Student: The target is general transcription and DNA repair factor IIH subunit TFB5, from Bdelloidea: MVNVSKGSLITCDAAVKQYLIHLDETNEFGMKFILHHLDENHLFVATSAVPLIKERLNKLMDSISYDLGETR

The starting design is a 74-residue minibinder: GELSEEEIEELKEYFSDLRPTLREYVRKRQELIDVEEAYLITNDNGPGPTIMIVPPEDEEDIEEFKELLKKELQ

Backbone model:
């Protein structure tokens, strides 16, 4: 079957993509939000998850930058 | 916690003197994802996943793209 789905395409660095996969695997948002894995730099996600992804990415970015910056 | 625009600005100032790498890291993180609405066309019958992403301005062409996807699996 050929299927058509509407959603949001995320283009990002591979490290960011791995983090998003981690969020989906740990059920951080209470739902599966990755609709399809595309390639190393692309994910297709539920559009409703986009604000949650942005919020969580900002939290990760701050936590990692703060901790690693203290030792770099 | 969530980060407000004000909190982000504080982090940029805090790191600007001491950690140029951190400043660039924080700035680049804000710009690292690009999000756009799209249609995903998939073919479940092929020997592997075959996928096409269609931007919303091309939704009129979806039937054409479905045919292209079918031909790739023949």
């Amino acid at each position: 079957m050929v299927n058509v789905s509407k959603g949001s395409l995320i283009t990002c660095d591979a490290a960011v993509k791995q983090y998003l996969i981690h969020l989906d695997e740990t059920n951080e948002f209470g739902m599966k939000f990755i609709l399809h894995h595309l390639d190393e730099n692309h994910l297709f996600v539920a559009t409703s998850a986009v604000p949650l992804i942005k919020e969580r990415l900002n939290k990760l970015m701050d936590s990692i930058s703060y901790d690693l910056g203290e030792t770099r | 916690g969530e980060l407000s625009e004000e909190e982000i600005e504080e982090l940029k100032e805090y790191f600007s003197d001491l950690r140029p790498t951190l400043r660039e890291y924080v700035r680049k993180r804000q710009e690292l994802i690009d999000v756009e609405e799209a249609y995903l066309i998939t073919n479940d019958n092929g020997p592997g996943p075959t996928i096409m992403i269609v931007p919303p301005e091309d939704e009129e062409d979806i039937e054409e793209f479905k045919e292209l996807l079918k031909k790739e699996l023949q």

How does it sit on the target?

Tutor: Its first strand, from Asp34 to Asp44, pairs through backbone hydrogen bonds with the target strand running from Met1 to Thr11. Binder Leu40, Ile51 and Ile53 cover target His36, Leu38 and Phe44, while the binder's third helix rests against target Val2 and Val4. All structures and effects discussed here come from computation, not experiment.

Student: What do the binder substitutions L3F/L32P/I33V do in the first trial?

Tutor: Computed binding goes up, making this the incumbent, the design on which further changes are made. Phe3 reaches target Lys59 and Leu60, where leucine had no stable contact. Pro32 trades target Val16 for Leu57 and Met61, and the smaller Val33 keeps only target Ile10. Binder Leu11 and Phe15 also settle against target Tyr19. Wider hydrophobic coverage of the target's helices probably helps, though no single substitution can be credited.

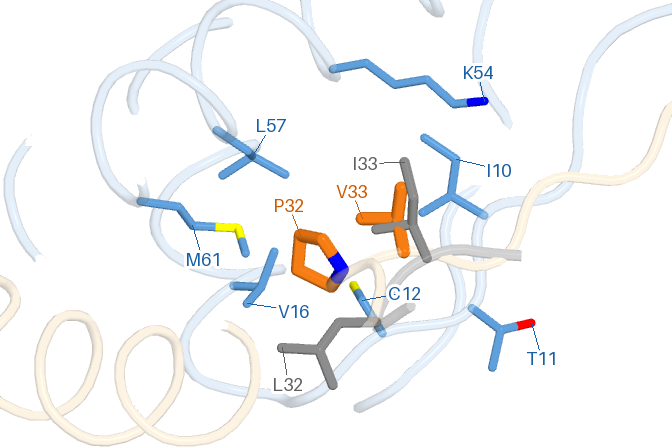
I33V and L32P near target Ile10, Val16, Leu57 and Met61, with old side chains gray, new ones orange and target residues blue. Only one of the repeated predictions is pictured each time, with dashes for its possible hydrogen bonds; a bond that most other predictions lack is treated as absent in the text.

Student: What about L11T/P49A/K66F?

Tutor: It is predicted to be neutral, so the incumbent stays. The smaller, more polar Thr11 lets go of target Tyr19, and Phe66 keeps target Val4 but loses Val2. Ala49 only grazes the target. A new contact between binder Ile51 and target Phe44 may offset the losses.

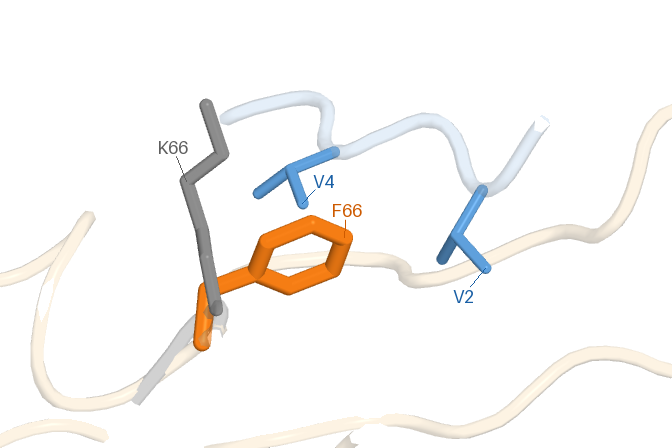
K66F beside target Val2 and Val4, with the old binder laid onto the new pose.

Student: And Y25N/D44M?

Tutor: Computed binding goes down. Tyr25 lay against target Asp13 and hydrogen-bonded to it, and the shorter asparagine does neither. Met44 preserves the backbone bond to target Met1, so losing the tyrosine is the likelier cause.

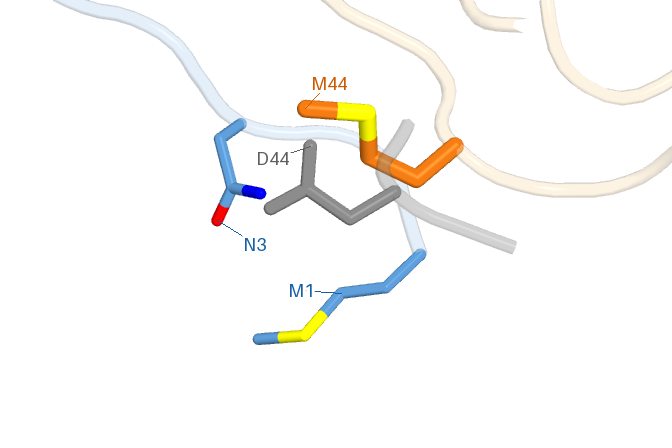
D44M with target Met1 and Asn3.

Student: How does R23L/N43Y fare?

Tutor: Computed binding is about level, and neither substitution is kept. Leu23 touches target Ile64 and Leu68 as arginine did, suggesting that this contact uses the side chain's carbons more than its charge. Tyr43 adds target Met1 to the existing Val2 contact, without evident benefit.

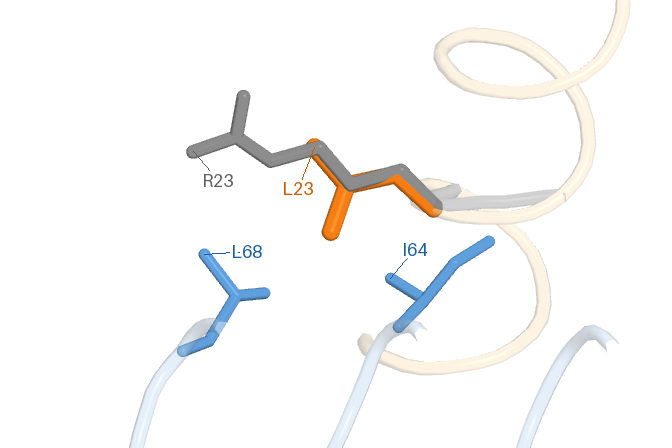
R23L with target Ile64 and Leu68.

Student: What happens with T21K/R23W/R29F?

Tutor: That is predicted to weaken binding. Lys21 gives up threonine's contact with target Asp13, despite its complementary charge. Trp23 exchanges target Leu68 for Ser65, and Phe29 finds no lasting partner. The salt bridge from binder Arg19 to target Asp67 also disappears, so several losses may contribute.

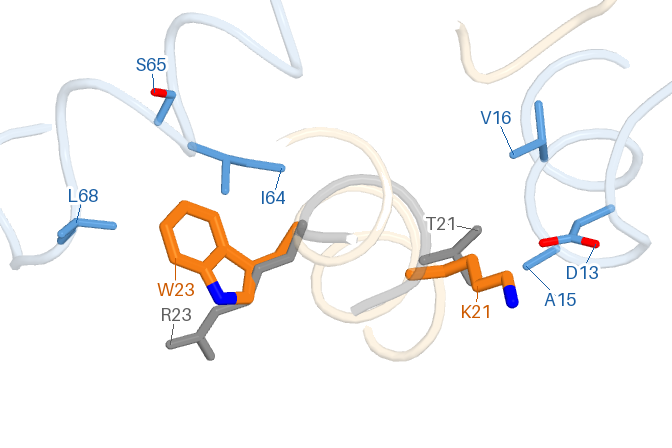
R23W and T21K with target Asp13, Ile64, Ser65 and Leu68.

Student: And the trial with Y25D/E31W/D34R/E36Y?

Tutor: It gives a large predicted loss. The binder cannot be placed reliably, so its new contacts are unknown. In the incumbent, positions 34 and 36 pair with the target strand and Tyr25 bonds to target Asp13. An aspartate at 25 could repel that residue, but this is only an inference.

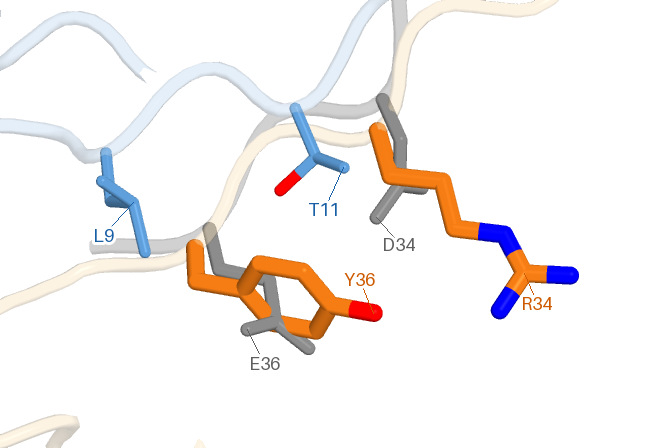
E36Y and D34R with target Leu9 and Thr11.

Student: What does Y25K/V26F/R29K/V33Q do?

Tutor: It is computed to be unfavorable. Lys25 fails to engage target Asp13, so a positive charge seems no replacement for tyrosine's ring and hydroxyl. The bulkier Phe26 retains target Met61 but loses Ile64 and Ser65. Gln33 adds target Cys12, and position 29 remains off the interface.

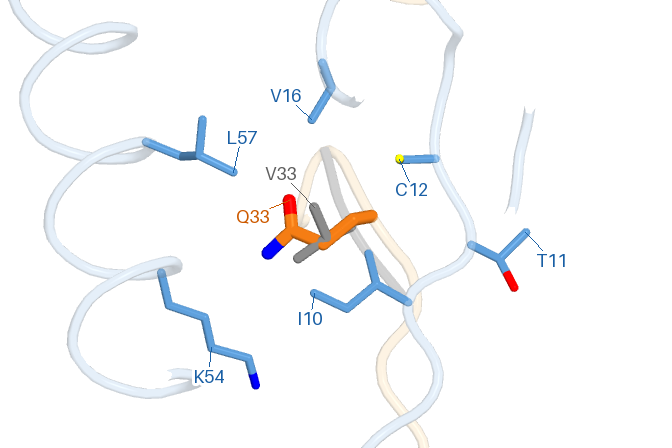
V33Q among target Ile10, Cys12, Val16 and Leu57.

Student: How about K12F/Y14I/D34E/N43Y?

Tutor: This is a predicted gain and becomes the incumbent. Where Lys12 made no lasting contact, Phe12 lies against target Leu60 and Ile64, a nonpolar surface suited to an aromatic ring. Ile14 stays off the interface, Glu34 keeps the backbone bond to target Thr11, and Tyr43 adds target Met1. Since N43Y was earlier part of a neutral pair, Phe12 is the most plausible contributor, although it is not isolated.

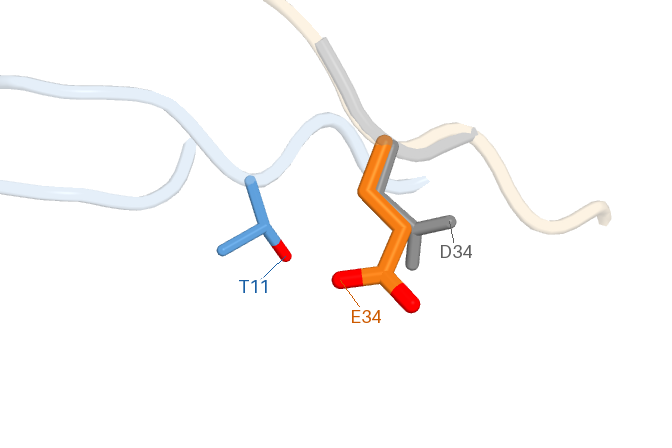
D34E with target Thr11.

Student: What comes of L11I/P49V?

Tutor: It is predicted to strengthen binding, and both substitutions are carried forward. Ile11 keeps target Tyr19 but drops Leu60, while position 49 has no stable target contact before or after. The contacts do not explain the gain. Valine generally suits a strand better than proline, which might help the binder's own fold.

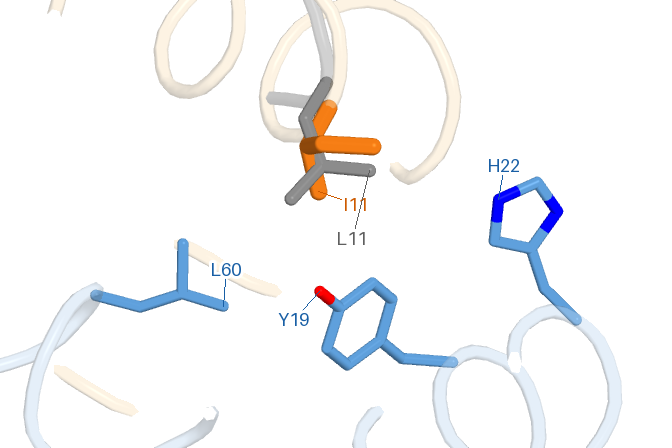
L11I with target Tyr19, His22 and Leu60.

Student: And R27E/Q30R/L69F?

Tutor: Computed binding goes down. Glu27 and Arg30 merely brush target Leu68 and Met61, respectively. Phe69 gains target Val2 as binder Lys70 loses it. These small shifts offer no clear explanation.

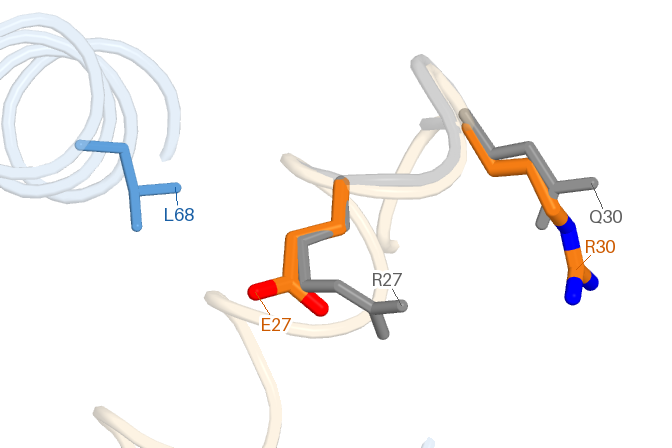
R27E and Q30R with target Leu68.

Student: What is the result of F12M/E34I/E37N/Y39I?

Tutor: It is predicted to be strongly deleterious, and no dependable bound arrangement emerges. The substitutions remove the Phe12 ring from target Leu60 and Ile64, and the Tyr39 ring from target Val4 and Lys6, while further altering the pairing strand. Disturbing both regions together may be too much.

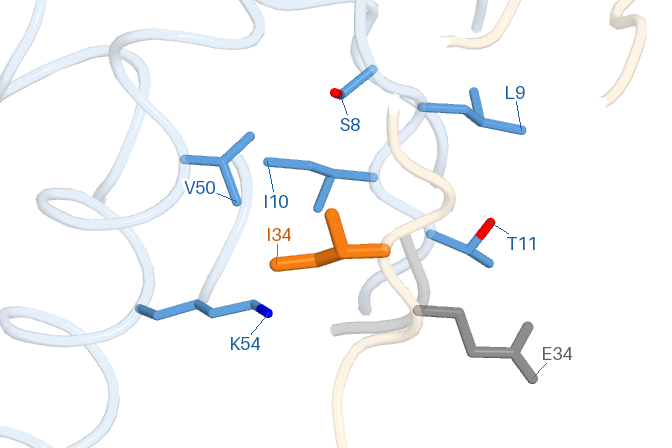
E34I with target Leu9, Ile10, Thr11 and Lys54.

Student: What about F12L/F15Y/L22E?

Tutor: Computed binding goes down sharply, and the binder shifts position. Leu12 keeps only target Ile64, and Tyr15 leaves target Gln18, Tyr19 and His22 for Ile64. Glu22 abandons target Leu60 and Met61, which leucine covered. Burying a carboxylate there would be costly, a plausible cause that cannot be separated from the other changes.

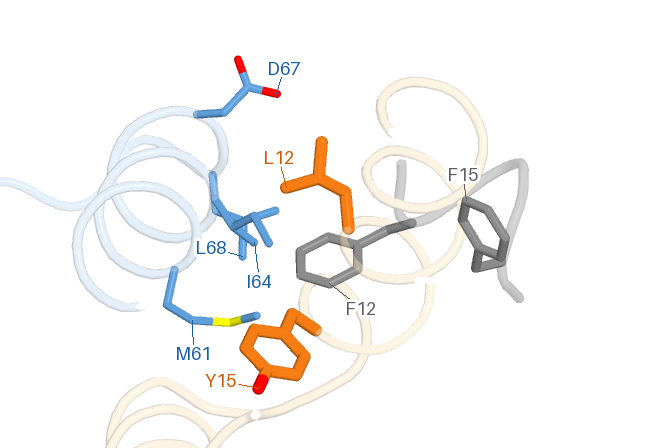
F15Y and F12L with target Met61, Ile64, Asp67 and Leu68, with the old binder laid onto the new pose.

Student: How does I11V/E31L/I62K/K70L turn out?

Tutor: It is a predicted loss. Val11 still meets target Tyr19 and adds Leu60, and Leu31 remains peripheral. However, Lys62 and Leu70 lose target Val4 and Val2, respectively. Loosening the third helix may outweigh the new contacts of binder Met52 with target Leu9, Leu38 and Phe44.

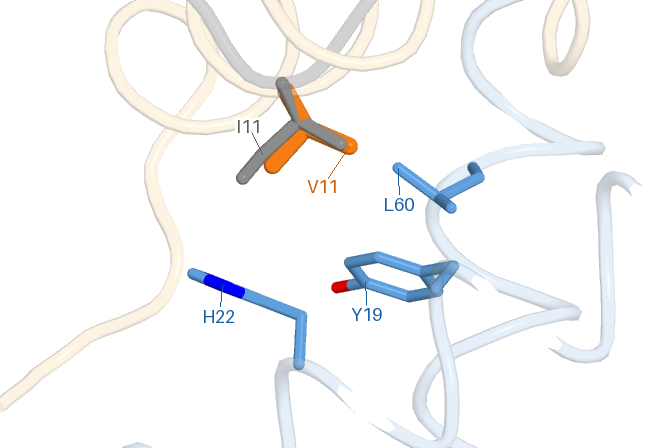
I11V with target Tyr19, His22 and Leu60.

Student: And I41L/T42E?

Tutor: The pair is predicted to be neutral, leaving the incumbent in place. Leu41 reaches target Val2 as well as Val4, though binder Asp44 loses its bond to target Met1. Glu42 maintains the bond to target Asn3, which uses backbone atoms and so can survive a change of side chain.

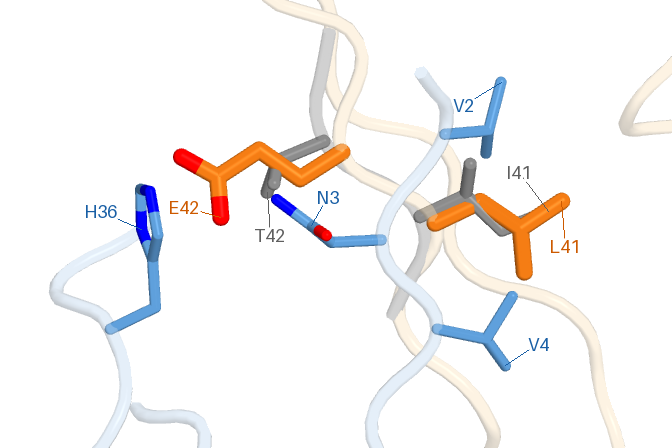
T42E and I41L with target Val2, Asn3, Val4 and His36.

Student: What does E9D/R23Y do?

Tutor: Computed binding is essentially unchanged, so it is not adopted. Shortening Glu9 takes a negative charge away from target Asp67, but any relief does not show in the outcome. Tyr23 covers target Ile64 and Leu68, just as arginine and leucine do.

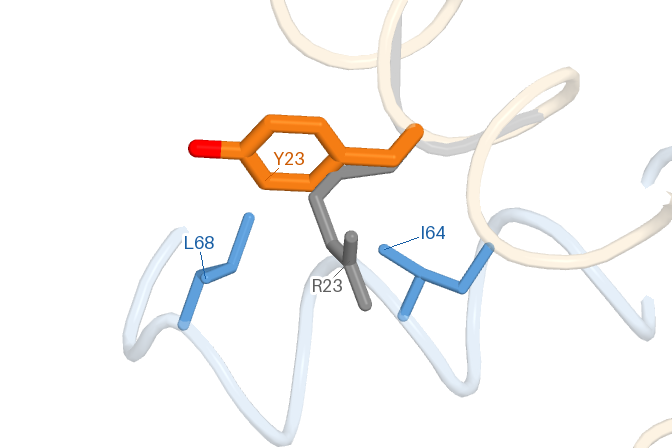
R23Y with target Ile64 and Leu68.

Student: How about F15M/E34R/I41M?

Tutor: There is no clear predicted gain or loss, and the incumbent stands. Flexible, nonpolar Met15 preserves phenylalanine's contacts with target Gln18, Tyr19 and His22. Arg34 keeps the backbone bond to target Thr11, and Met41 adds target Val2. Arginine at 34 is therefore unlikely to explain, by itself, the large loss in the earlier trial containing it.

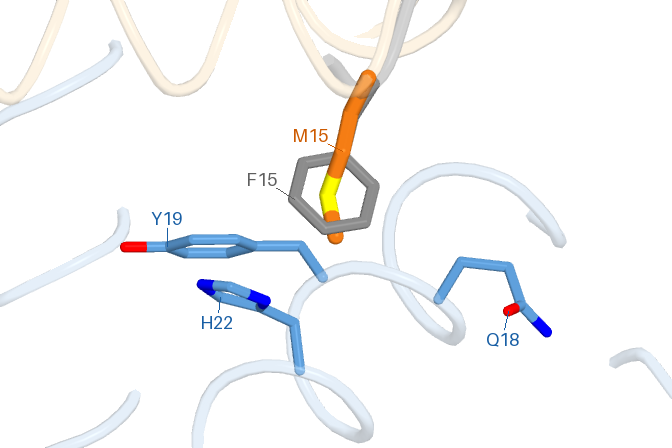
F15M with target Gln18, Tyr19 and His22.

Student: And F3M/I8V/E37N?

Tutor: It is predicted to be neutral and is not retained. Met3 holds target Leu60 but releases Arg56 and Lys59, while Val8 still touches target Leu60 and Ser63. Asn37 gains a hydrogen bond to target Ser8, perhaps compensating.

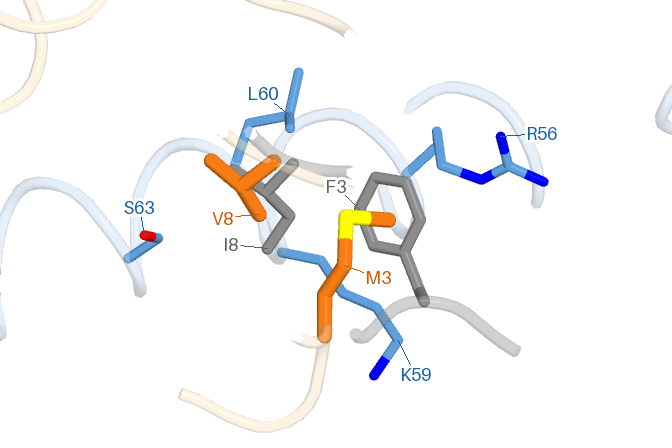
F3M and I8V with target Arg56, Lys59, Leu60 and Ser63, with the old binder laid onto the new pose.

Student: Which design is best overall?

Tutor: The one combining L3F/L32P/I33V, K12F/Y14I/D34E/N43Y and L11I/P49V. It shows a large predicted gain over the start, with a confidently modelled interface: GEFSEEEIEEIFEIFSDLRPTLREYVRKRQEPVEVEEAYLITYDNGPGVTIMIVPPEDEEDIEEFKELLKKELQ

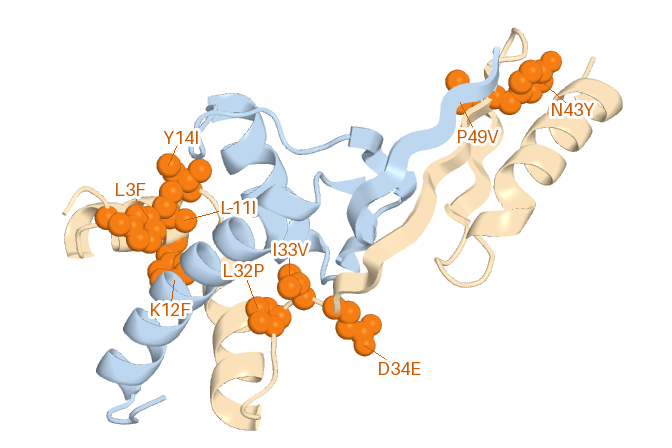
The final complex, with the target pale blue, the binder pale orange and side chains that differ from the start as orange spheres.

Student: So what does this target want from a binder?

Tutor: The predictions favor a strand at binder positions 34 to 44 that pairs with the target's first strand. Side chains can vary at 34 and 42, where the bonds come from the backbone. Around that strand, binder Tyr39, Ile41, Ile62, Lys66 and Lys70 cover target Val2 and Val4, while binder Leu40, Ile51 and Ile53 supply nonpolar contact with the target's sheet.

They also favor hydrophobic coverage of the target's helices. Binder Phe3, Phe12, Leu22, Val26 and Pro32 line the surface around target Leu60, Met61 and Ile64, and nonpolar residues at binder 11, 15 and 18 meet target Tyr19. Binder Tyr25 offers a ring and a hydrogen bond to target Asp13, whereas binder position 23 accepts arginine, leucine or tyrosine.

The predictions argue against replacing binder Tyr25, putting charges at 21, 22 or 62, or removing the rings at 12 and 39. Each of those changes came with other substitutions, so the individual warnings remain inferences.